The target was the response regulator MprA from Planctomycetaceae.

Target sequence: MSSTTILIADDSRTIRTQVRRILVDEGFGTVEASSGVEALERIRECCPSAAVLDINMPELDGYGVCIELSRMGDPWNRLPIVFLTSMRSQALQTLGDELGAYLCKPVEPQSLLDALASVLPPHMKGTPQSI

Starting binder sequence: QSYKDFLDMTVDKNGNLSLKIDKKKFNEYMKNLFPGKEKEPVNLRIPIVKGDREFEFILPGVEVSKEYIVTLKLILRKEARKYGYEVKGIFQ

In silico complex, binder last:
């Protein structure tokens, strides 16, 4: 039971499929959600090691998910988060460059993997299939 | 504009963590990042730990939205990691 599982929360099936393929190819397990409410359910059920979380989701947006995780306490409060956004602004782009936890769509594989590496503990990174 | 304009985090020679947040610059930064968000004044508690060491920082009377809190948490976690510290959360 040492595989690292990542939650993919986005209301777009196309985005979830793209992200899933990137993560599975790097040796991560995945669980998926199509809304913020479903994301909270999956986090509680599956205890993923991190979440790739769309900001704009129905009913409960990505920031709302994070607030609810804080209210749930540990360990949910400490869940590493990488946000996906289709919004572009100079300020958000500068923050994303400095922080690594904000990614603009379309999702580029290496950018996603770098962002996850920046938020995950070193021992939880995926295992490449380069044997 | 960098978040480092409002944030100063250092560790002294004894390993003691110091955190200073300029509330005016923090607010200006977050307004630029998240324009038009409704804000409320709160006191924030920020426990930061490393092994047996625990420090709790208080940011009193700061006006925030959920976007501000979540973004600050992410920023502080990245900065604290440089010194091997973990931010346990940001609590009211």
């Amino acid at each position: 039971m040492s595989s690292t599982t990542i939650l993919i929360a986005d209301d777009s099936r196309t985005i979830r499929t793209q992200v899933r393929r990137i993560l599975v190819d790097e040796g991560f397990g995945t669980v998926e959600a199509s809304s913020g409410v479903e994301a909270l359910e999956r986090i509680r059920e599956c205890c993923p090691s991190a979440a790739v979380l769309d900001i704009n989701m129905p009913e409960l947006d990505g920031y709302g998910v994070c607030i609810e995780l804080s209210r749930m306490g540990d360990p949910w409060n400490r869940l590493p988060i990488v946000f996906l956004t289709s919004m572009r602004s100079q300020a958000l782009q500068t923050l994303g460059d400095e922080l690594g936890a904000y990614l603009c769509k379309p999702v580029e594989p290496q950018s996603l993997l770098d962002a996850l590496a920046s938020v995950l503990p070193p021992h939880m990174k995926g295992t490449p299939q380069s044997i | 504009q960098s978040y480092k304009d409002f944030l100063d985090m250092t560790v002294d020679k004894n390993g003691n963590l110091s955190l200073k947040i300029d509330k005016k610059k923090f607010n200006e930064y977050m307004k630029n990042l998240f324009p038009g968000k409704e804000k409320e004044p709160v006191n924030l508690r920020i426990p930061i730990v490393k092994g047996d060491r625990e420090f709790e920082f208080i940011l009193p009377g700061v006006e925030v939205s959920k976007e501000y809190i979540v973004t600050l948490k992410l920023i502080l976690r990245k900065e604290a990691r440089k010194y091997g510290y973990e931010v346990k959360g940001i609590f009211q």

All structures were computed rather than measured, so every effect on binding is a prediction.

Round 1 combined Gln1Tyr, Glu67Arg and Val70Leu in the binder, and the variant was predicted to underperform the starting design by far. No reliable bound arrangement emerged. Previously, Gln1 had grazed target Thr94, while Glu67, in the binder's second helix, had rested on target Tyr63 near the like-charged Asp61. Val70 had nestled among target Tyr63, Cys66, Ile67 and Phe83. Leucine may have crowded that site, but no single change could be blamed.

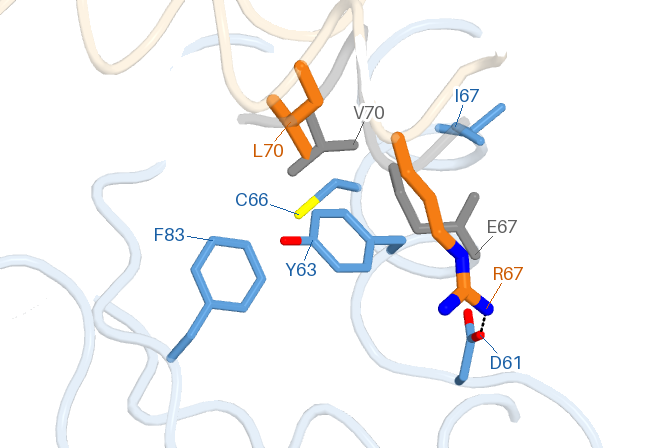
Val70Leu and Glu67Arg near target Asp61, Tyr63, Cys66, Ile67 and Phe83, with old side chains gray, new ones orange and target residues blue. These views use one predicted model apiece and draw its polar contacts as dashes; the text goes by what most predictions agree on, which may be fewer bonds.

For Glu67Asp with Lys78Tyr in round 2, the predicted effect on binding was strongly unfavorable. Asp67 stayed against target Tyr63 and avoided the close approach to Asp61. Further along the second helix, Lys78 had lain against target Glu98 and Leu99, whereas tyrosine met only Leu99. Removing a positive charge beside Glu98 may have been costly, although the two changes were not separated.

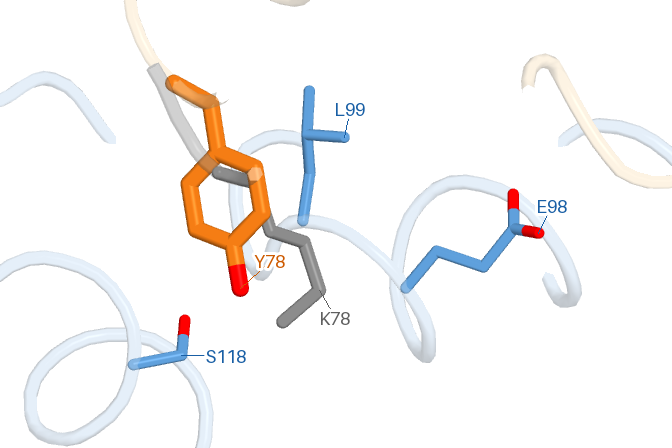
Lys78Tyr with target Glu98, Leu99 and Ser118.

Under Lys78Arg in round 3, modelled binding was preserved. Arginine kept the contact with target Leu99 and hydrogen-bonded to the backbone of Glu98. Either long, positive side chain appeared to suit this position, and the starting design remained the best design so far.

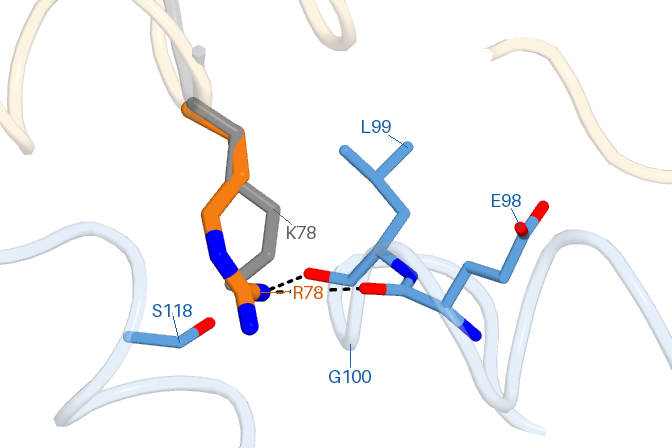
Lys78Arg with target Glu98, Leu99, Gly100 and Ser118.

With Tyr85Phe in round 4, the binder was expected to bind about as tightly as before. This loop position had no stable contact with the target, with or without the hydroxyl group, and the change was not kept.

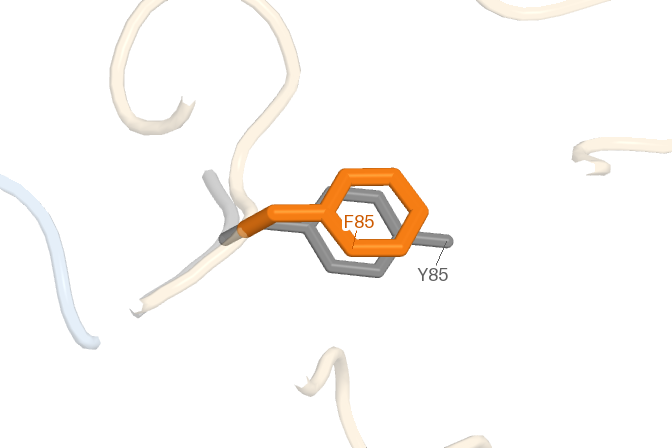
Tyr85Phe, with no target residue close enough to be drawn.

In round 5, the Asp8Glu variant's predicted hold was neither firmer nor looser. The change lengthened an acidic side chain in the binder's first strand, where neither version steadily engaged the target. It too was set aside.

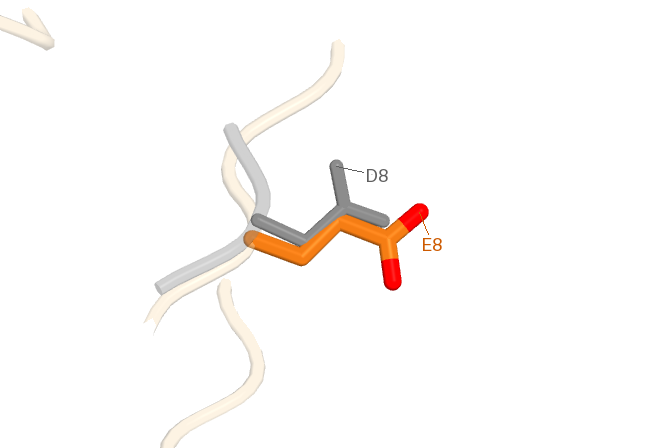
Asp8Glu, with no target residue near enough to show.

In round 6, Lys73Met, Tyr85Phe and Lys88Tyr together were predicted to favor complex formation. In the second helix, Met73 gave up the lysine's hydrogen bonds to target Ser70 and Asn77 and only brushed Ser70. Loop residue Lys88 had sat near the like-charged target Arg78; tyrosine lay against that arginine and retained the backbone hydrogen bond to target Asn77. Binder Arg77 also gained a hydrogen bond to the backbone of target Leu79.

Since Tyr85Phe alone had been neutral, the benefit probably involved one or both lysine replacements, perhaps through relief of charge repulsion. All three changes were carried forward.

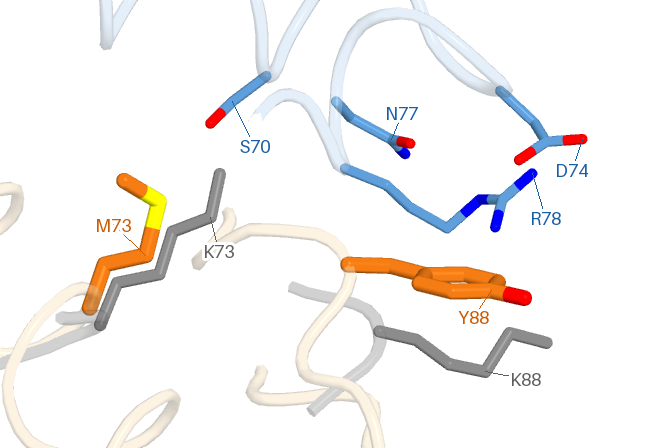
Lys88Tyr and Lys73Met with target Ser70, Asp74, Asn77 and Arg78.

Phe91Tyr, in round 7, was computed to outperform the best design so far. In the binder's final loop, phenylalanine had simply leaned on target Ser70. Tyrosine kept that contact and added hydrogen bonds to the Ser70 backbone and to target Asn77. A ring bearing a hydroxyl group apparently suited this polar patch, and the change was kept.

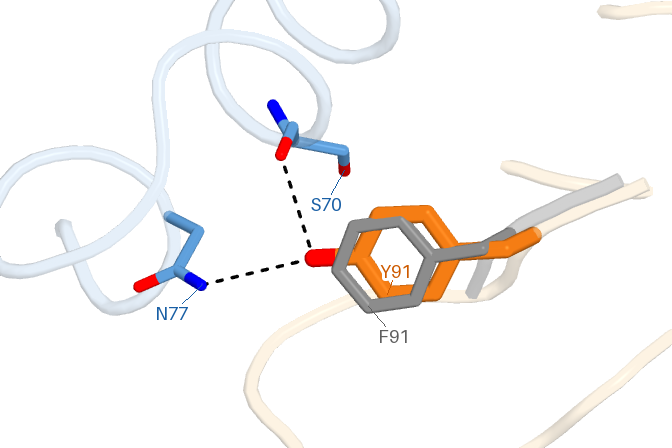
Phe91Tyr with target Ser70 and Asn77.

For Lys39Val with Phe55Tyr in round 8, the predicted effect was favorable. Neither position, one in a loop and the other in the fourth strand, steadily touched the target before or after. Elsewhere, binder Arg77 and Glu86 came to rest against target Arg78. Any benefit was presumably indirect, as the changed residues' contacts did not explain it. Both changes were carried forward.

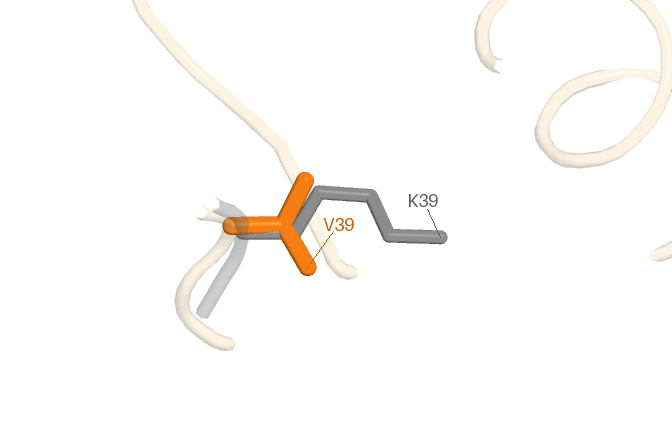
Lys39Val, with no target residue close enough to be drawn.

Under Thr71Ile in round 9, computed binding was essentially unchanged. This second-helix position traded a hydrogen bond with target Tyr102 for nonpolar contact with Tyr63, Leu95 and Tyr102. The two kinds of interaction seemed to be of similar value, and threonine stayed.

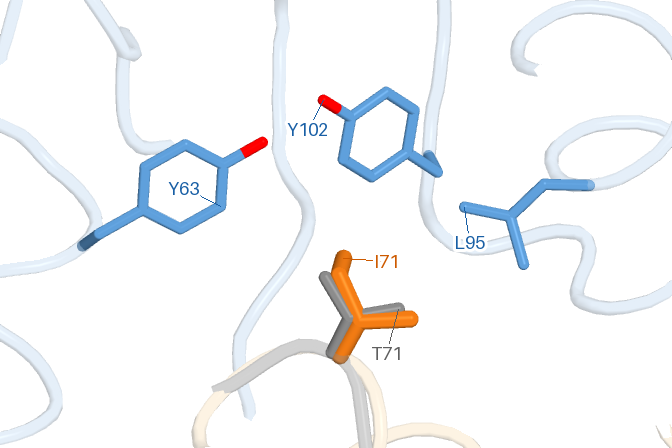
Thr71Ile with target Tyr63, Leu95 and Tyr102.

With Leu74Tyr in round 10, the binder was expected to bind much less tightly. Leucine had reached from the second helix to target Phe83. Tyrosine touched Ile81 as well, but binder Arg77 lost its contacts with target Arg78 and Leu79, and binder Tyr3 lost its backbone hydrogen bond to target Glu98. The bulky ring may have fitted this hydrophobic site only by displacing other parts of the interface.

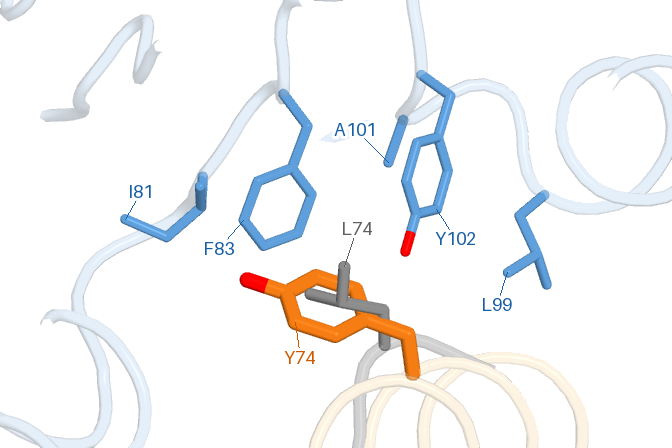
Leu74Tyr with target Ile81, Phe83, Leu99, Ala101 and Tyr102.

In round 11, Asn32Trp with Arg81Ser left the modelled hold about as firm as that of the best design so far. In the first helix, asparagine had scarcely reached target Ala91, whereas tryptophan lay against Ala91 and Thr94. In the second, serine lost the arginine's hydrogen bonds to the backbone of target Ser118, Val119 and Leu120. A gain may have offset a loss, or both may have mattered little. Neither change was kept.

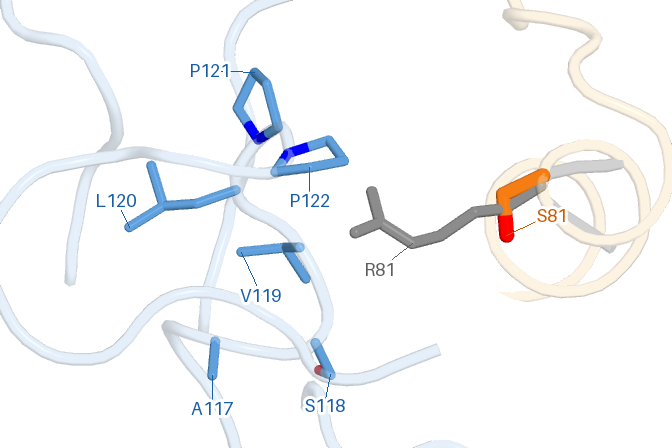
Arg81Ser with target Ala117, Ser118, Val119, Leu120, Pro121 and Pro122.

Ile90Leu, in round 12, was predicted to leave complex formation largely unaffected. Isoleucine at this loop position had hydrogen-bonded through its backbone to target Ser70, which leucine only skimmed. That bond appeared dispensable here, though other contacts also shifted. Isoleucine was retained.

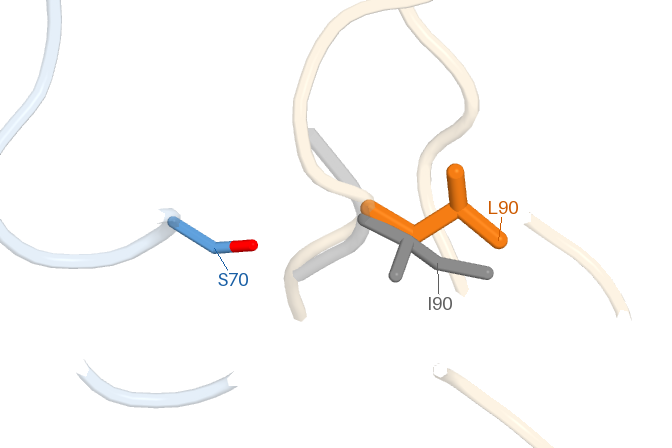
Ile90Leu with target Ser70.

Round 13 combined Ser2His, Tyr3Lys and Lys66His, which were predicted to fall far short of the best design so far. Near the binder's N terminus, His2 lost the serine's hydrogen bond to target Glu98, while Lys3 formed a salt bridge with Glu98 in place of a backbone hydrogen bond. In the second helix, His66 touched target Ile67 but lost the lysine's salt bridge to Asp61 and contact with Tyr63. These losses plausibly outweighed the new charge pair, although their shares were unresolved.

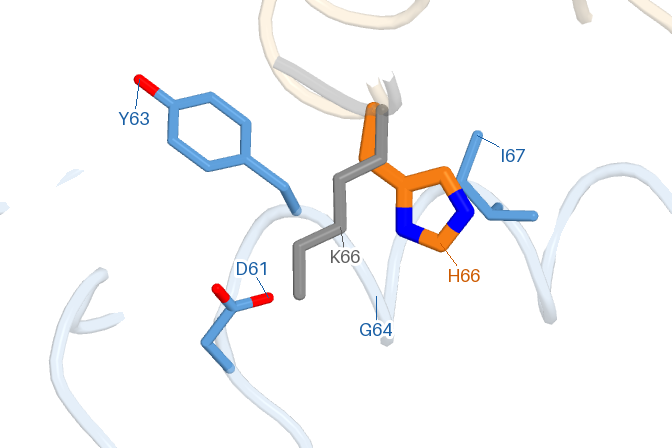
Lys66His with target Asp61, Tyr63, Gly64 and Ile67.

For Lys66Leu with Leu74Phe in round 14, the prediction was unfavorable. Like histidine, Leu66 met target Ile67 instead of Asp61 and Tyr63. Phe74 extended the leucine's contact with target Phe83 to Cys66 and Ile81. The result was consistent with a preference for positive charge at binder position 66, a smaller side chain at 74, or both.

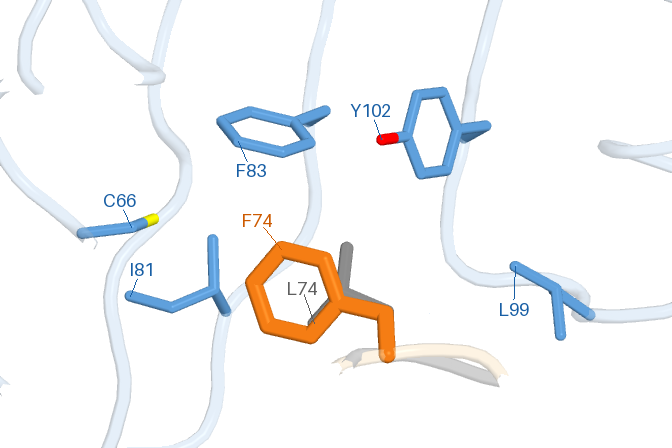
Leu74Phe with target Cys66, Ile81, Phe83, Leu99 and Tyr102.

Under Tyr91Phe in round 15, modelled binding was impaired. The ring still rested on target Ser70, but its hydrogen bonds to the Ser70 backbone and Asn77 disappeared, as did backbone hydrogen bonds from neighboring binder Gly89 and Ile90 to the target. This reversal of round 7 supported a role for the hydroxyl group in anchoring the loop.

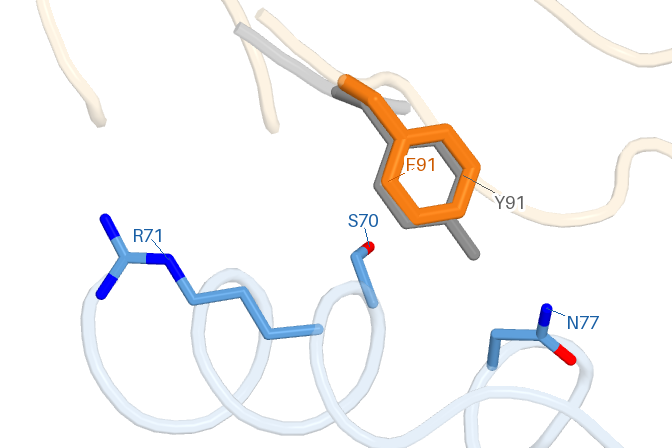
Tyr91Phe with target Ser70, Arg71 and Asn77.

With Ile69Val in round 16, the binder was expected to bind about as tightly. Both side chains reached target Ile67 from the second helix, so the extra carbon of isoleucine seemed to add little. The change was not kept.

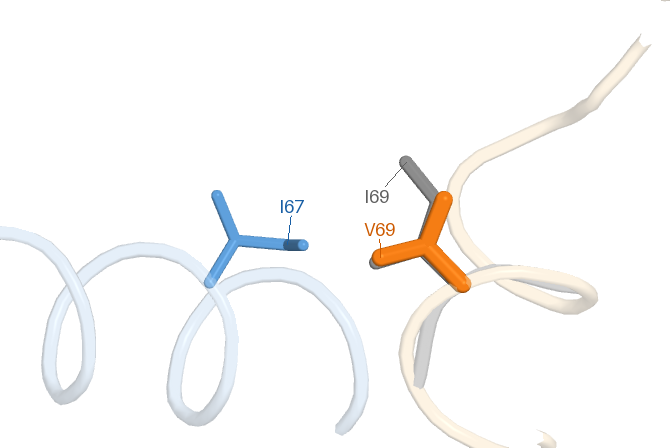
Ile69Val with target Ile67.

The best design overall was that of round 8, carrying Lys39Val, Phe55Tyr, Lys73Met, Tyr85Phe, Lys88Tyr and Phe91Tyr. It was predicted to bind far better than the starting design, with a confidently modelled interface.

Final binder sequence: QSYKDFLDMTVDKNGNLSLKIDKKKFNEYMKNLFPGKEVEPVNLRIPIVKGDREYEFILPGVEVSKEYIVTLMLILRKEARKYGFEVYGIYQ

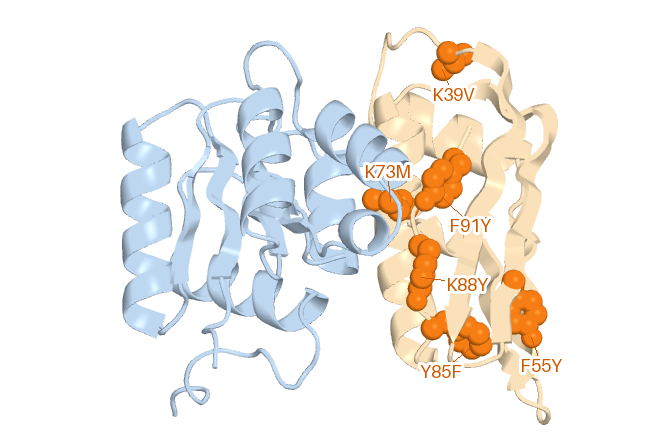
The final complex, with the target pale blue, the binder pale orange and side chains that differ from the start as orange spheres.

Overall, the predictions favored a helix presenting modest hydrophobic side chains, binder Val70 and Leu74, to the target surface around Tyr63, Cys66, Ile67 and Phe83. Binder Leu33 and Ile75 extended that contact to target Leu95. At the margins, the favored designs had binder Lys66 paired with target Asp61, Ser2 and Tyr3 at target Glu98, and lysine or arginine at binder position 78. Binder positions 69, 71 and 90 tolerated the aliphatic replacements tried.

Around target Ser70, Asn77 and Arg78, the predictions favored hydrogen bonding from binder Arg77 and the final loop, most clearly through Tyr91. Uncharged Met73 and Tyr88 were favored as a set. The clearest features to avoid were tyrosine at binder position 74 and loss of the hydroxyl at 91. On the evidence of combined changes only, the predictions also argued against enlarging Val70, placing phenylalanine at 74, or removing the positive charge at 66 or 78.